Mutational analysis of a minibinder against an Emticicia LytTR family regulator

A phenylalanine marks the binding site on this target, a LytTR family transcriptional regulator from Emticicia. It lies on a strand whose backbone is available for pairing, beside a patch of nonpolar side chains.

The target sequence, which may be one domain of the protein, is: MEKLNTIHLGGRKELPPEQIVMLKADSNYTNVYLQNGTSFIVATNLGELARRVKHLAFFRPNRSIVINLEHLKLFNTEDLQIEMQNEEVVSLSRRRTKKFKRYYRVFSQENPR

The starting minibinder, of 70 residues, is: QSENYINFEEFKKELKSMSEEEAYEYIIERAEELKKRGKMSDEDFMALMILFFAVMIEVFREKERKRKQQ

Backbone model:
Amino acid sequence: MEKLNTIHLGGRKELPPEQIVMLKADSNYTNVYLQNGTSFIVATNLGELARRVKHLAFFRPNRSIVINLEHLKLFNTEDLQIEMQNEEVVSLSRRRTKKFKRYYRVFSQENPR
Amino acid sequence: QSENYINFEEFKKELKSMSEEEAYEYIIERAEELKKRGKMSDEDFMALMILFFAVMIEVFREKERKRKQQ
Repeated sequence: MEKLNTIHLGGRKELPPEQIVMLKADSNYTNVYLQNGTSFIVATNLGELARRVKHLAFFRPNRSIVINLEHLKLFNTEDLQIEMQNEEVVSLSRRRTKKFKRYYRVFSQENPR
Repeated sequence: QSENYINFEEFKKELKSMSEEEAYEYIIERAEELKKRGKMSDEDFMALMILFFAVMIEVFREKERKRKQQ
């Protein structure tokens, strides 16, 4: 038995994962961006959709976005921006800067080197 | 030697031509070169490594799927 290659997104929407470029959180809703340049919103939250696609070529660079690694186009090494095939641009790790700085200060005070 | 951009289509093609061990070393070398040039913070370096390894994992998962179909 061959398995159908579609993902249920909510609201009667099922798509082949290769059509999805990225998923972007909007409160408890999710914006789904497609390779044809269109987008739509679903009531399924990003965390749930991330769970549904975690066995596929999707990557979550931050809490607000999941990207399809098959639709990566360019990485700008100067500003650390990821450009997707649909020209959307995603930053590589905004939230980690705050968490890392706090960890580093605590670590340095307790373990001076 | 290096560009201001990485083209992911080319990056994936290079990884596909390697063993997993070679790809691991390639990613580390590539990321270290970028860190040296760009004054990348430790946090940014870690995020870059995570992204590159995620891409590598997907490339090798695809290779394994194709091998099983043959």

All structures and binding outcomes here are computed predictions, not measurements. In the starting model, a short binder strand runs along the target strand that carries Phe75, while the binder's third helix lies across target Phe59, Ile82 and Leu92. Every mutation is in the binder, and each trial is compared with the parent sequence, the best design up to that point.

Trial 1. The mutations p.Leu51Ala and p.Arg61Phe, both in the third helix, have a strongly negative predicted effect. In the parent sequence, Leu51 rests against target Phe59, Ile82 and Leu92, whereas Arg61 only grazes target His55 and Leu56. The variant yields no reliable bound model. Alanine probably leaves a cavity in the nonpolar patch, although a contribution from Phe61 cannot be excluded.

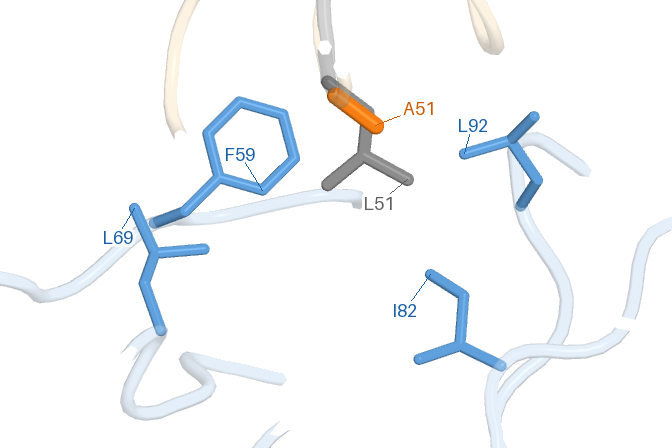
The p.Leu51Ala variant is laid onto the parent pose near target Phe59, Ile82 and Leu92, with the old side chain in gray, the new in orange and target residues in blue. In every panel, a dashed line is a polar contact in that particular model; the text counts only contacts that most of the models share.

Trial 2. For p.Phe8Asp with p.Leu51Tyr, the predicted effect is strongly negative. Phe8, in the first helix, contacts the target from Leu72 to Phe75 and forms a backbone hydrogen bond with Lys73. The variant cannot be placed with confidence. Either mutation could be responsible: aspartate replaces a packing ring with a charge, and tyrosine brings a hydroxyl into nonpolar surroundings.

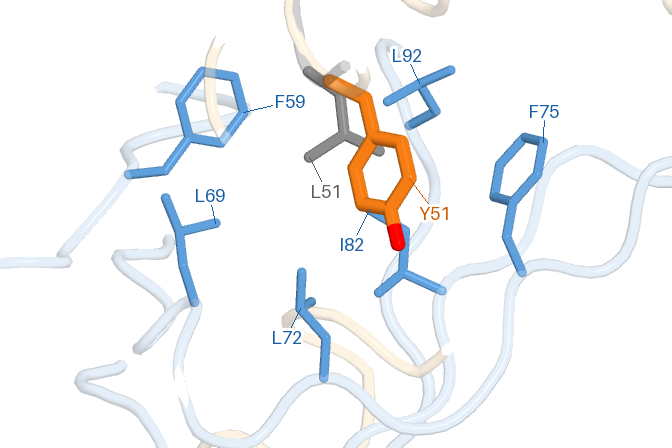
The p.Leu51Tyr variant is laid onto the parent pose near target Phe59, Phe75, Ile82 and Leu92.

Trial 3. Combining p.Met40Lys and p.Leu51Phe gives a positive predicted effect. In the loop before the third helix, Met40 lies against target Leu80; Lys40 instead contacts target Glu78 and hydrogen-bonds to the backbone of Thr77 and Glu78. Phe51 keeps the leucine's partners and also reaches target Leu72 and Phe75, suggesting that its ring fills the pocket more completely. Elsewhere, binder Asn4 gains a hydrogen bond to target Glu78, and binder Glu43 and Asp44 form salt bridges with target Lys101 and Arg94, respectively. The mutations cannot be credited separately, and both enter the parent sequence.

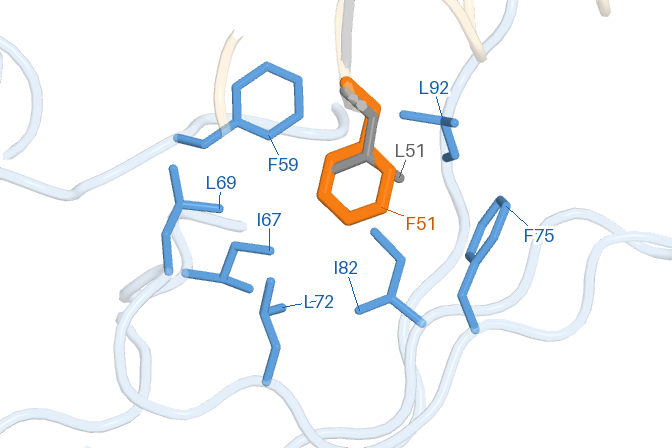
The p.Leu51Phe mutation is shown among target Phe59, Leu72, Phe75, Ile82 and Leu92, with the old binder laid onto the new pose.

Trial 4. The predicted effect of p.Lys40Asp with p.Arg61Met is negative. Neither new residue holds a steady contact with the target. Arg61 has little contact to lose, but Lys40 gives up its hydrogen bonds to the target loop at Thr77 and Glu78. A short, acidic side chain is plausibly a poor match for this acidic loop, although the trial does not isolate it.

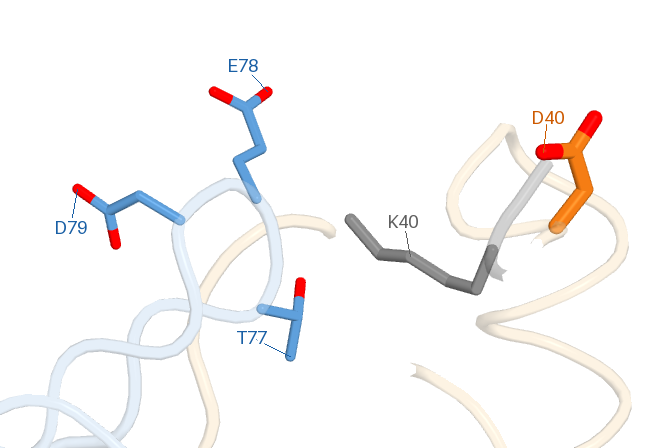
The p.Lys40Asp mutation is shown beside target Thr77, Glu78 and Asp79.

Trial 5. On the binder strand, p.Tyr5Ile has a neutral predicted effect. Tyr5 packs against target Asn76 and hydrogen-bonds to it; isoleucine loses the bond but touches both Leu74 and Asn76. Binder Glu43 and Met46 also lose their contacts with target Lys101. Added packing from a residue well suited to strands may offset these losses. The parent sequence keeps Tyr5.

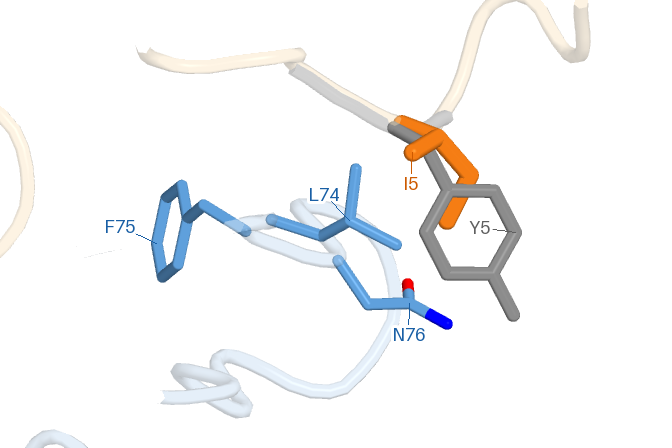
The p.Tyr5Ile mutation is shown with target Leu74, Phe75 and Asn76.

Trial 6. Together, p.Asn7Arg and p.Glu43Gln are predicted to be neutral. On the strand, Asn7 only brushes target Lys73 and Leu74, while the longer arginine lies against Leu74. In the third helix, Glu43 contacts target Arg94 and pairs with Lys101, whereas uncharged glutamine merely skims Arg94 and Thr97. The salt bridge appears dispensable, unless Arg7 compensates for it. Neither mutation is retained.

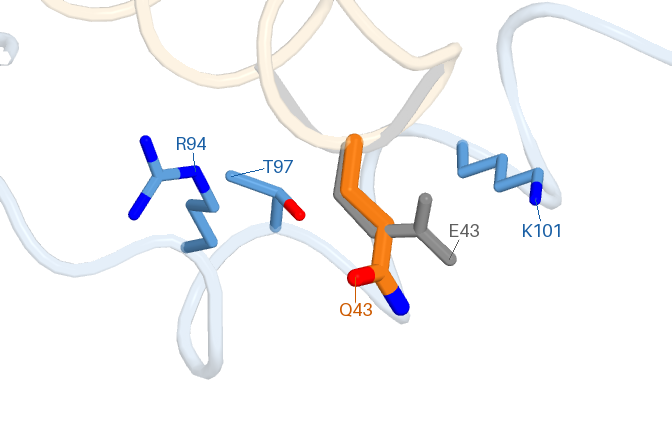
The p.Glu43Gln mutation is shown near target Arg94, Thr97 and Lys101.

Trial 7. With p.Asn7Thr alone, the predicted effect is neutral. Threonine turns the glancing contact with target Leu74 into packing, as arginine does. Side chains of quite different size and charge thus seem acceptable at this strand position, and Asn7 stays.

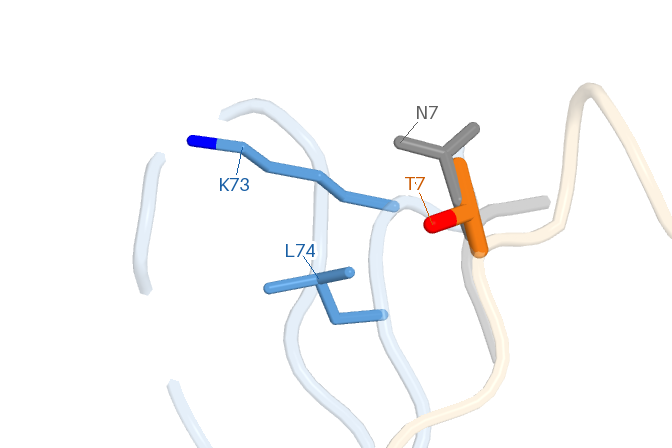
The p.Asn7Thr mutation is shown beside target Lys73 and Leu74.

Trial 8. The mutation p.Glu58Asp, in the third helix, is neutral in its predicted effect. Both acids lie against target Ala57 and Leu69, and both sit near the like charge of target Glu70. Shortening the side chain neither changes its partners nor removes the potential repulsion. The parent sequence is unchanged.

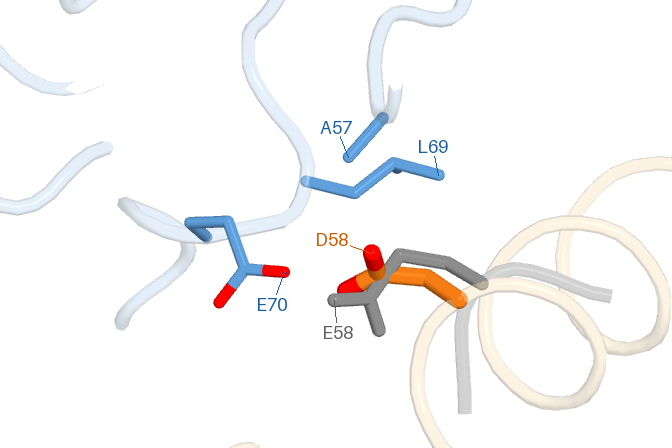
The p.Glu58Asp mutation is shown with target Ala57, Leu69 and Glu70.

Trial 9. Pairing p.Phe45Trp with p.Phe51Ile produces a strongly negative predicted effect. Trp45, in the third helix, preserves the contact with target Tyr104. Ile51 still meets target Phe59, Phe75 and Ile82 but no longer reaches Leu72 or Leu92. Binder Leu48 gains contact with target Thr77, and the salt bridge from binder Glu43 disappears. Poorer filling of the pocket by the smaller, branched isoleucine is a likely cause, but the bulk of tryptophan may also matter.

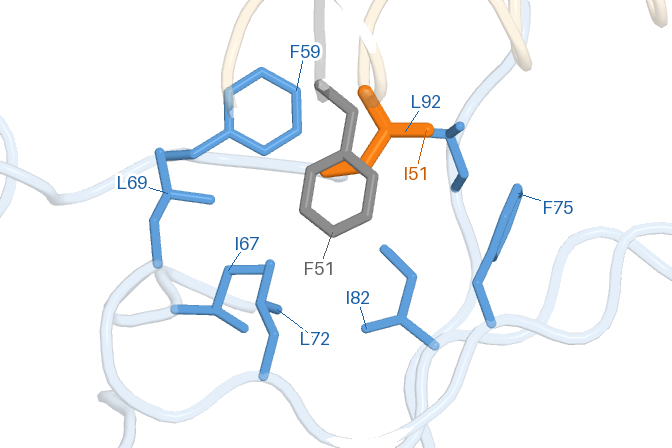
The p.Phe51Ile mutation is shown among target Phe59, Leu72, Phe75, Ile82 and Leu92.

Trial 10. The predicted effect of p.Phe8Tyr with p.Glu58Pro is neutral. Tyr8 keeps the backbone bond to target Lys73, but its packing shifts from the Leu72 to Phe75 stretch onto Leu69 and Leu72. Pro58 touches only target Ala57 and removes the charge near Glu70. Binder Lys12 loses its hydrogen bond to the backbone of target Leu69, and binder Phe52 loses contact with target Phe75. Relief of repulsion might balance these losses and the usual cost of proline in a helix. Neither mutation is carried forward.

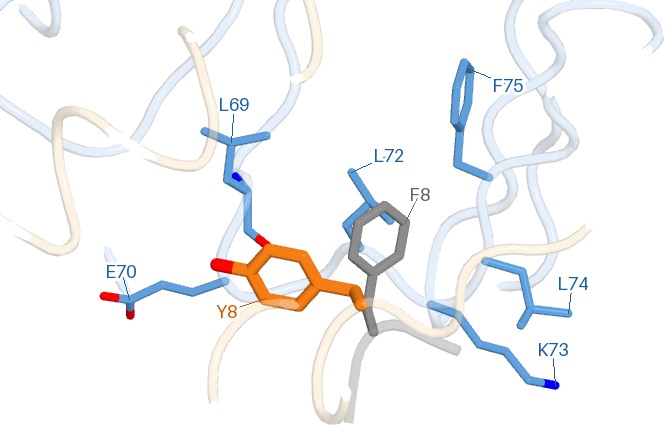
The p.Phe8Tyr mutation is shown with target Leu69, Leu72, Lys73, Leu74 and Phe75.

Trial 11. When p.Tyr5Ile is combined with p.Glu58Leu, the predicted effect is negative. Ile5 behaves as in trial 5, and Leu58 lies against target Ala57, Leu69 and Glu70. Binder Lys12, Glu43 and Phe45 lose their links to target Leu69, Lys101 and Tyr104, respectively. Because Ile5 alone is neutral, the result points to Leu58 or to the combination. The local contacts offer no clear explanation, since leucine adds packing and removes a like charge.

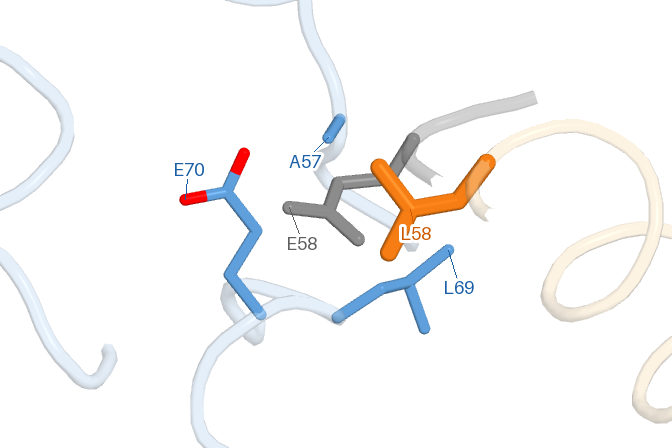
The p.Glu58Leu mutation is shown with target Ala57, Leu69 and Glu70.

Trial 12. The single mutation p.Ile6Tyr has a strongly negative predicted effect. Ile6, on the binder strand, forms a backbone hydrogen bond with target Phe75 and packs against both Phe75 and Thr77. Tyrosine keeps the bond and the Thr77 contact but loses the packing on Phe75. Backbone pairing is apparently insufficient here; the compact isoleucine seems to fit against the target's ring in a way that tyrosine cannot.

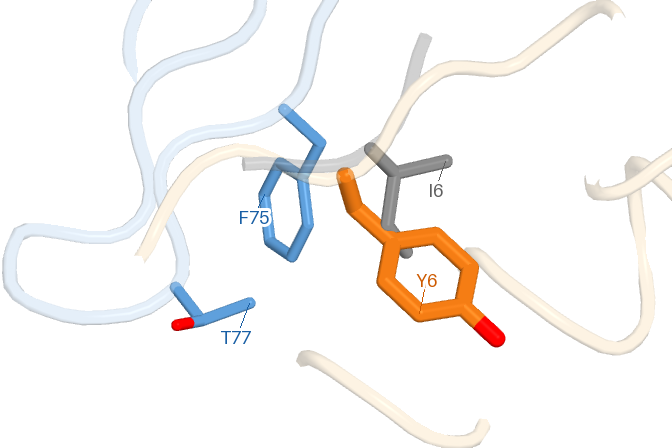
The p.Ile6Tyr mutation is shown beside target Phe75 and Thr77.

Trial 13. For p.Phe45Leu, the predicted effect is neutral. The ring of Phe45 rests on target Tyr104, whereas leucine makes no lasting contact with the target. This aromatic pairing therefore appears to contribute little. Phe45 remains in the parent sequence.

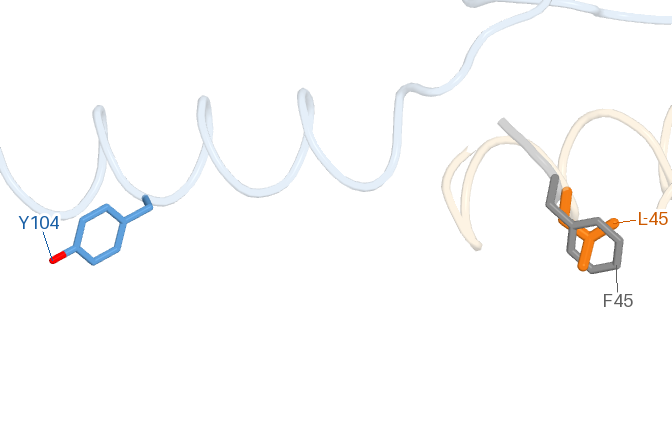
The p.Phe45Leu mutation is shown near target Tyr104.

Trial 14. In the loop preceding the binder strand, p.Asn4Phe gives a neutral predicted effect. Phenylalanine cannot reproduce the side-chain hydrogen bond to target Glu78, but it still lies against that residue and keeps the backbone bonds to target Thr77. Binder Arg65 gains a salt bridge with target Glu70. The main chain probably does most of the work at this position, and Asn4 is kept.

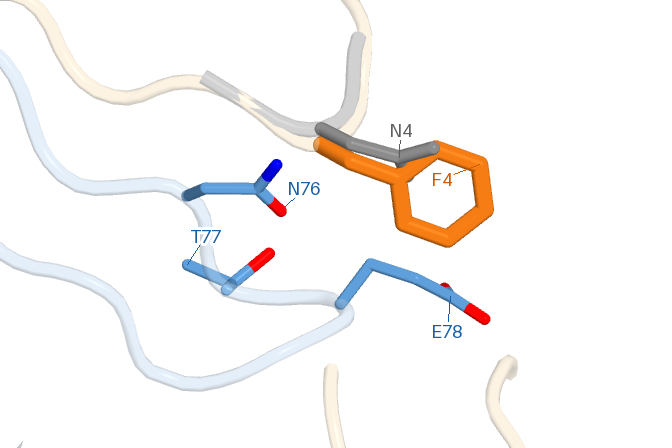
The p.Asn4Phe mutation is shown with target Asn76, Thr77 and Glu78.

Trial 15. The mutations p.Phe51Tyr and p.Glu58Asp have a strongly negative predicted effect. No dependable complex emerges, so the new contacts cannot be assessed. Asp58 alone is neutral in the same parent sequence, which implicates Tyr51, also present in trial 2. Tyrosine differs from phenylalanine only by a hydroxyl, and the pocket around target Phe59, Ile82 and Leu92 probably lacks the room or a polar partner for it.

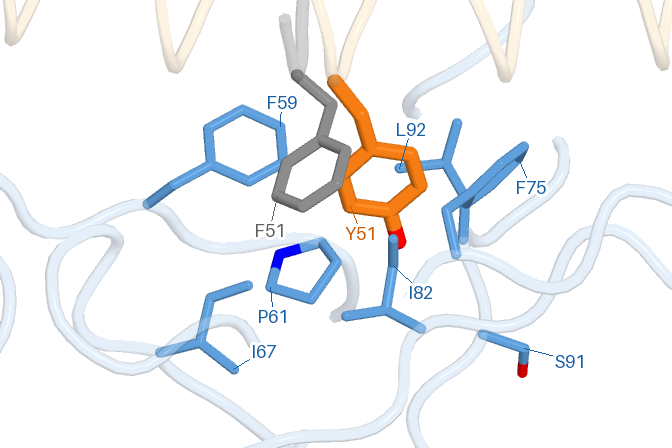
The p.Phe51Tyr mutation is shown near target Phe59, Phe75, Ile82 and Leu92.

Trial 16. With p.Met49Leu, in the third helix, the predicted effect is positive. Met49 contacts target Phe100, and leucine keeps that contact while adding Tyr104 on the next turn of the target helix. The branched, less flexible side chain may seat better between these rings. The mutation is carried forward.

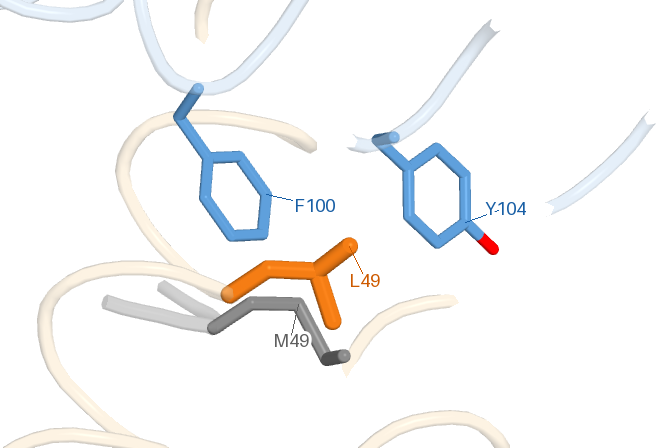
The p.Met49Leu mutation is shown with target Phe100 and Tyr104.

The best design overall carries p.Met40Lys, p.Met49Leu and p.Leu51Phe, has a confidently modelled interface and is predicted to improve on the start. Its sequence is: QSENYINFEEFKKELKSMSEEEAYEYIIERAEELKKRGKKSDEDFMALLIFFFAVMIEVFREKERKRKQQ

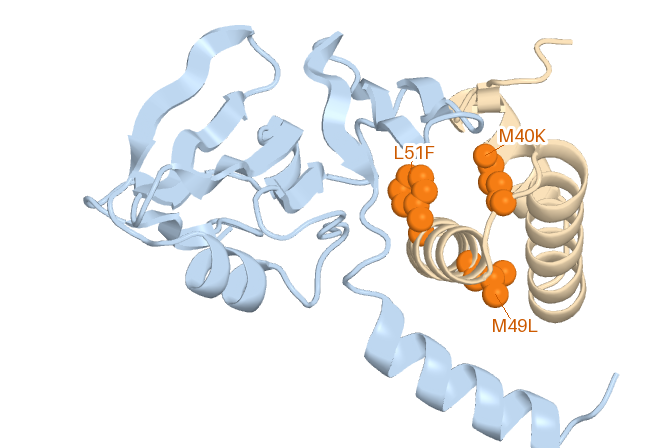
The final complex is shown with the target in pale blue, the binder in pale orange and the side chains that differ from the start as orange spheres.

Against this target, the predictions favor nonpolar side chains of the appropriate shape on both sides of a well-paired strand and helix junction around target Phe75. Binder position 51 is best served by phenylalanine, which spans target Phe59, Leu72, Phe75, Ile82 and Leu92. Position 6 favors isoleucine against target Phe75, and position 49 favors leucine against target Phe100 and Tyr104. Backbone bonds from binder positions 4, 6 and 8 hold the strand in register. An aromatic ring at position 8 and lysine at position 40, facing the target's acidic loop, also fit the predictions, although neither is tested alone. Binder positions 4, 5, 7 and 45 accept some substitution without gain.

The predictions argue most directly against tyrosine at binder positions 6 and 51. Alanine or isoleucine at 51, aspartate at 8 or 40, and leucine at 58 are also best avoided, with less certainty because each appears only alongside another mutation.